Mutating a minibinder against an Anoxynatronum DNA alkylation repair protein

The target was a DNA alkylation repair protein from Anoxynatronum, possibly a single domain of it. Its site was a mostly helical surface where hydrophobic side chains lay among charged ones. Every complex described here was modelled, and every binding outcome is a prediction rather than a measurement.

Target sequence: MGKKILRCTIVPAEISLPSDILEIADILLMDQDDLVRKGYGWMLKAASEAHQQEIHDYVMKRKTEMPRTSLRYAIEKMPKELKAAAMEK

Starting binder, 92 residues: QKKKYKILIRMFTIFGQSILSKVEEIDPDLGEYLDEIVQESIEDVKSGGMSLSEAVEKLYEALVEIAEEVGSKELDDKLDELKLFNKIVEKQ

The predicted pose of the binder on its target:
């Protein structure tokens, strides 16, 4: 009963470090499956809530290669200025 | 394909922790309930004791129960994420 008081042992740090998330995105970057594109795009969006600058830098680095579907998801919650920069070719 | 499956397991872990964090914010008691499911599922998937499809389905069912209890729109995005992820897993 009392074994559930320590949740910090499964912290986002193991699975939510920007580098780990960006590695996944790089591996899947050119996947042709639209569902996969949406999936890692949504993953980048979730990460941007805590690591906005790192995700934006990544998007800017990859924007000419990244499918527009993935890109739009990744930047969805970013400020207007960052969105405009990412959408620009 | 075996390489992509391992990547999908990592994605499941990220989504599971994100969902857990959100539920804990809304209701710590429901968060405790969900935490056991998430941790067991992650461990079982990593060890091969549960398929990724089974883990996603189990988490989805638990989240539906929680969303009905809470009645909050705050979990709608997380339910949508799991639906999308389930489709990805089933196709792979």

The binder initially met the site mainly through helices 1 and 4. Helix 1 lay against the target's I15, I21, I24, L28 and M43, and helix 4 against its L35, V36 and W42. Each design was made from the best one so far, the baseline, and compared with it.

Design 1. It seemed that E to S at position 81 with L to I at position 84 was highly unfavorable to predicted binding. Both original helix 4 residues had rested against the target's W42, and L84 also against its K38. The new complex could not be modelled reliably, and neither mutation could be blamed individually.

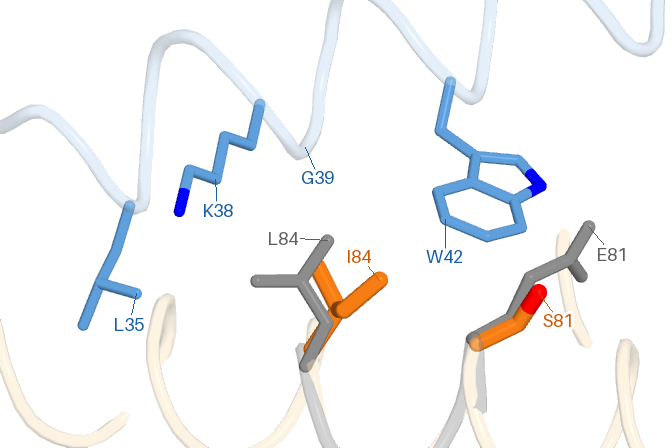
The binder's E81S and L84I laid onto the earlier pose near the target's K38 and W42, with old side chains gray, new ones orange and target residues blue. Throughout, dashed lines are the polar contacts of just the one model drawn; the description keeps to bonds found in a majority of the models.

Design 2. With R to M at position 10, predicted affinity was severely compromised. On helix 1, R10 had formed a salt bridge with the target's E23 while lying against its I24. Methionine offered hydrophobic length without charge, so losing the bridge was a plausible cause, although the new binding position was uncertain.

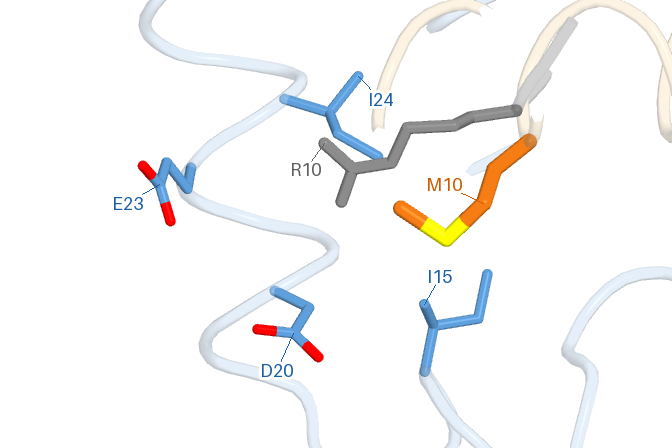
R10M near the target's E23 and I24.

Design 3. F to Y at position 12 with E to A at position 24 left an about equally good predicted binder. Neither original helix 1 residue had consistently touched the target. Y12 did not either, and A24 only grazed the target's V11, so the interface changed little. The mutations were not kept.

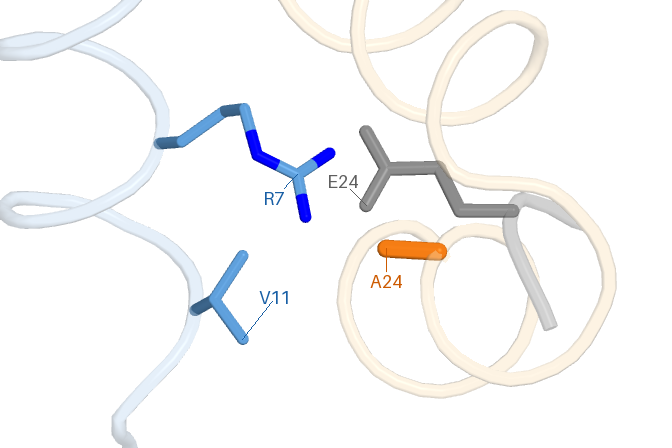
E24A near the target's R7 and V11.

Design 4. Introducing L to R at position 84 gave much looser predicted binding. No dependable model emerged, but a long, positive side chain probably suited the leucine's place poorly, between the target's aromatic W42 and positive K38.

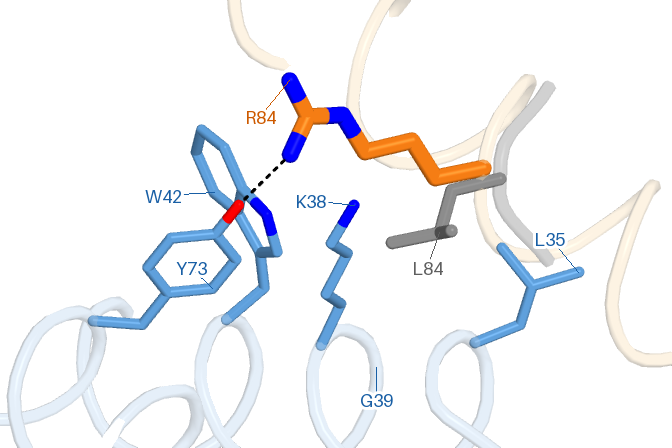
L84R near the target's L35, K38 and W42.

Design 5. L to Y at position 84 appeared unfavorable to predicted binding. The binder's placement was again uncertain. Tyrosine carried no charge, but its broad ring and hydroxyl may have fitted badly where leucine had met the target's K38 and W42.

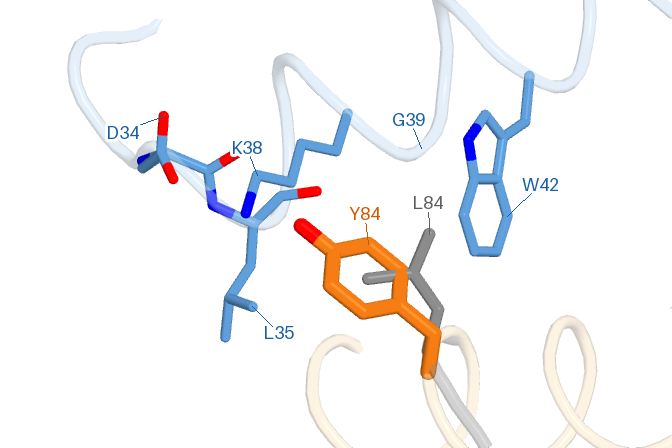
L84Y near the target's L35, K38 and W42.

Design 6. For G to A at position 31 with K to I at position 91, predicted affinity was compromised. On helix 4, K91 had made a salt bridge with the target's D33, whereas I91 made no lasting contact. Position 31, on helix 2, stayed clear of the target, and the binder's E24 newly touched the target's I10. Losing a polar partner for D33 was a likely cost, though an effect of A31 on the fold could not be excluded.

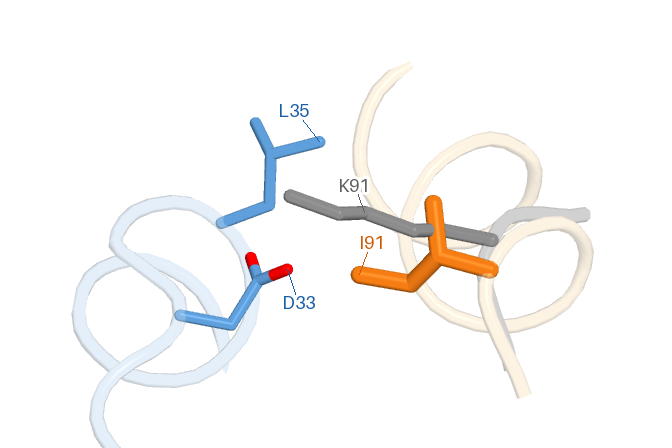
K91I near the target's D33 and L35.

Design 7. R to W at position 10 with K to V at position 91 left a far weaker predicted binder. The hydrophobic replacements could not sustain the salt bridges to the target's E23 and D33. Without a trustworthy model of the complex, their separate effects remained unknown.

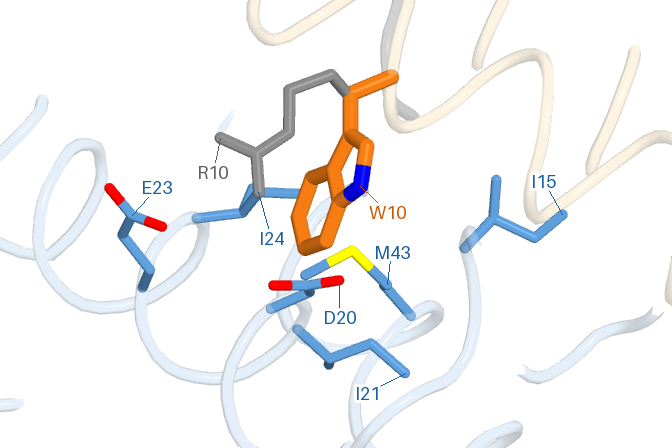
R10W laid onto the earlier pose near the target's E23 and I24.

Design 8. Introducing D to E at position 77 with I to L at position 88 gave much tighter predicted binding. On helix 4, D77 had only brushed the target's W42, but the longer E77 formed a salt bridge with the target's K77. L88 kept the isoleucine's contacts with the target's L35 and V36. The binder also moved, gaining bridges from its K22 and E81 to the target's E49 and K45, respectively, while its L84 left the target's K38 and its K91 lay less snugly against D33. The added charge pairs plausibly explained the gain, but neither mutation was tested alone. This design became the baseline.

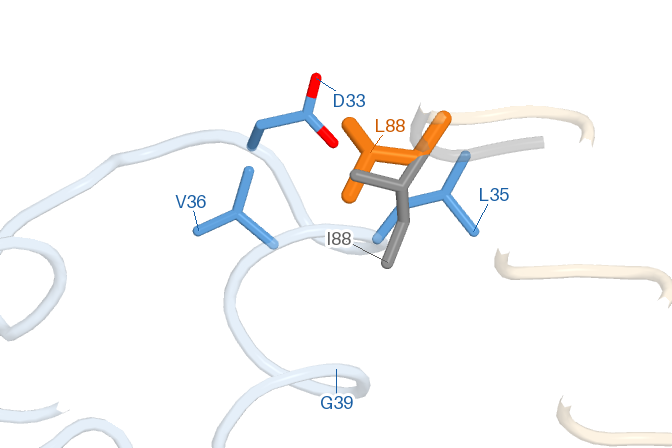
I88L near the target's L35 and V36.

Design 9. It seemed that R to K at position 10 was unfavorable to predicted binding. K10 touched the target's I15 and I24 in a shifted complex but lost the bridge to its E23. Positive charge alone was apparently insufficient, and arginine's reach and broad guanidinium group probably mattered.

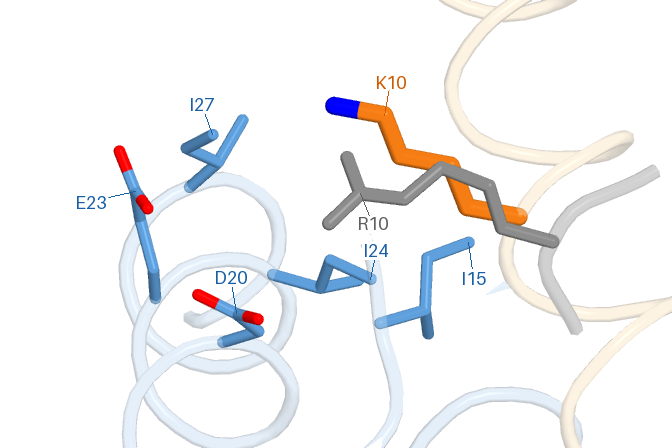
R10K near the target's I15, E23 and I24.

Design 10. With R to Q at position 10 and Q to L at position 17, predicted affinity was greatly compromised. Like lysine, Q10 met the target's I15 and I24 without bridging to E23. Position 17 merely traded a glancing contact with the target's P12 for one with V11. The binder shifted, and its M11 left the target's I24. The missing bridge was the likelier cause, though L17 may have contributed.

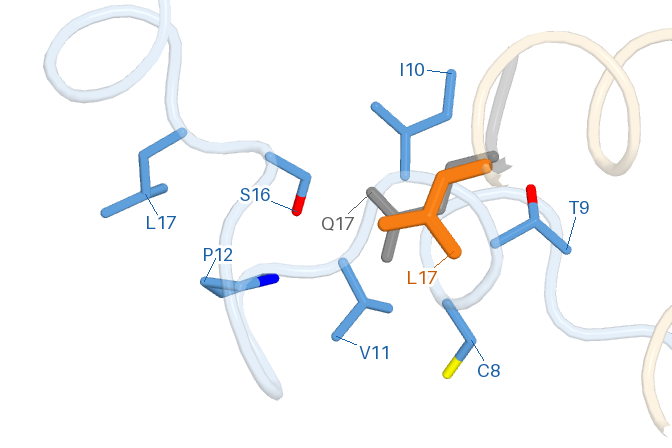
Q17L near the target's V11 and P12.

Design 11. M to W at position 11 with E to Y at position 81 left a much weaker predicted binder. On helix 1, M11 had nestled against the target's I24, L28 and G39, while E81 had touched its W42 and paired with its K45. Tryptophan may have crowded the first site, and tyrosine removed the charge from the second, but the model was too uncertain to distinguish these explanations.

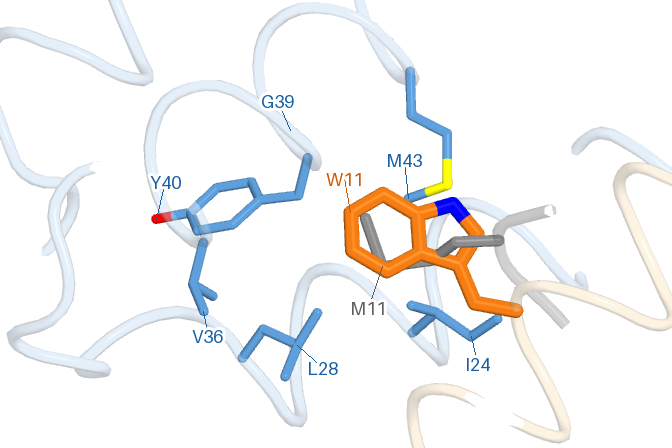
M11W near the target's I24, L28 and G39.

Design 12. Introducing K to Q at position 91 gave essentially steady predicted binding. A hydrogen bond replaced the salt bridge to the target's D33, suggesting that a neutral polar partner sufficed there. The baseline kept its lysine.

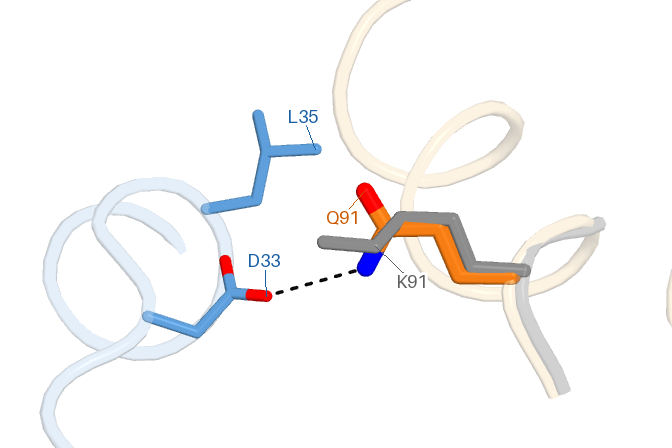
K91Q near the target's D33 and L35.

Design 13. E to F at position 81 appeared strongly unfavorable to predicted binding. F81 still touched the target's W42 but could not bridge to its K45. In the shifted complex, the binder's E77 took over K45, and its L84 moved from W42 to K38. Bridges from the binder's K22 and E24 to the target's E49 and R7 also disappeared. An aromatic contact apparently could not replace glutamate's combination of packing and charge.

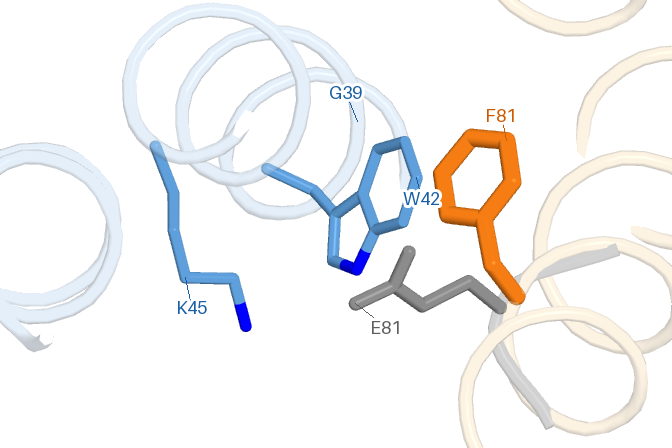
E81F near the target's W42 and K45.

Design 14. For S to F at position 18, predicted affinity was improved. On helix 1, the small serine had scarcely reached the target's A46, whereas F18 lay against its I21, A46 and A47. The two small alanines probably left room for the ring to bury hydrophobic surface. The binder's E77 also gained a bridge to the target's K45. This design became the baseline.

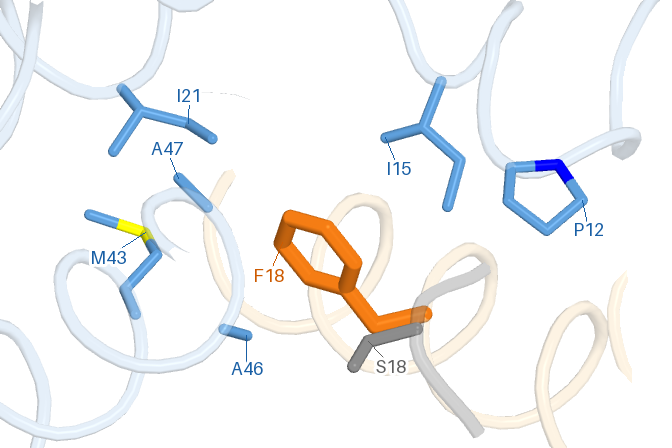
S18F near the target's I21, A46 and A47.

Design 15. E to S at position 77 left a far weaker predicted binder. The glutamate had bridged to the target's K45 and K77, while serine held no contact. The binder moved, its K22 losing the target's E49 and its K91 settling against D33. Like-charge encounters with the target's E76 and E49 disappeared too, but that relief apparently counted for less than the lost bridges.

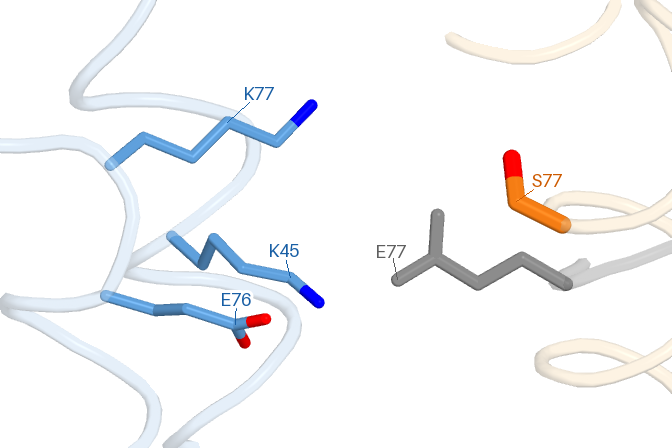
E77S near the target's K45, E76 and K77.

Design 16. Introducing K to R at position 91 gave about the same predicted binding. R91 preserved the bridge to the target's D33 and added a contact with its L35, which brought no evident benefit. The mutation was not kept.

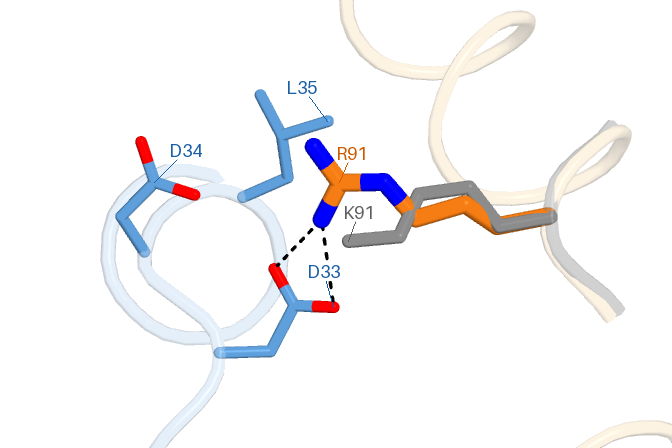
K91R near the target's D33 and L35.

Design 17. It seemed that T to V at position 13 with L to I at position 84 was inconsequential for predicted binding. Neither residue at position 13 consistently touched the target in this background. I84 kept the leucine's contact with the target's W42 but lost that with L35. This tolerance cast suspicion on S81 in design 1, although the baselines differed. Neither mutation was kept.

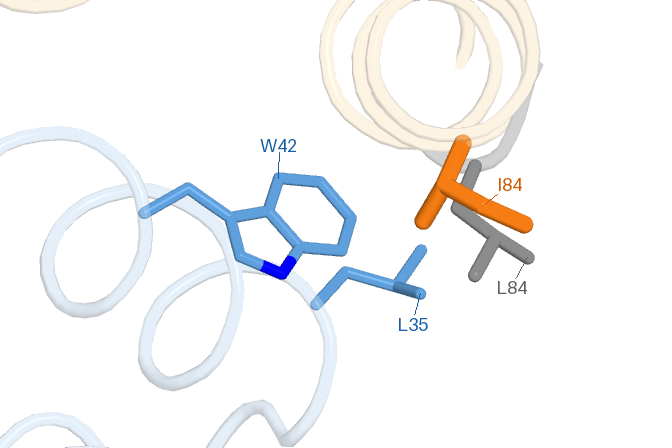
L84I near the target's L35 and W42.

The best binder overall was design 14, which carried S to F at position 18, D to E at position 77 and I to L at position 88. Its interface was modelled with confidence, and its predicted binding was far better than that of the starting design.

Final binder: QKKKYKILIRMFTIFGQFILSKVEEIDPDLGEYLDEIVQESIEDVKSGGMSLSEAVEKLYEALVEIAEEVGSKELDEKLDELKLFNKLVEKQ

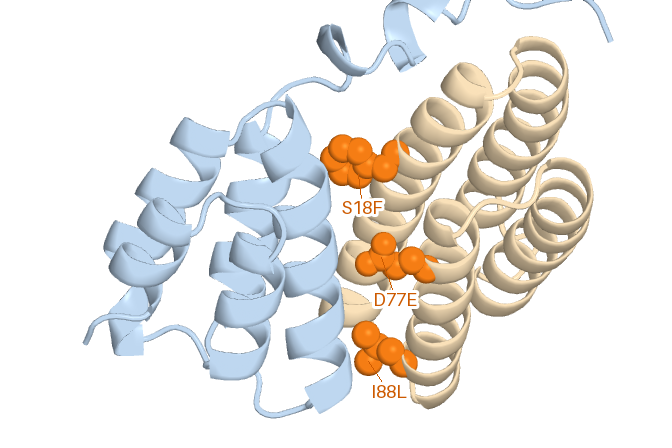
The final complex, with the target pale blue, the binder pale orange and side chains that differ from the start as orange spheres.

For this target, the predictions favored hydrophobic packing bordered by well-placed charges. On binder helix 1, I7, M11, I14 and F15 covered the target surface around I24, L28 and M43, and an aromatic ring at position 18 suited its I21, A46 and A47. On helix 4, the models favored leucine or isoleucine at position 84 against the target's W42, with L88 against its L35 and V36.

Among charged contacts, the predictions favored arginine at binder position 10 for the target's E23, and glutamates at positions 77 and 81 for its K45 and K77. Position 91 accepted lysine, arginine or glutamine opposite the target's D33. The models disfavored any tested replacement of R10, removal of either glutamate's charge, and arginine or tyrosine at position 84. Tryptophan at position 11 and branched hydrophobic residues at position 91 also looked worth avoiding, though they were tested only alongside other mutations.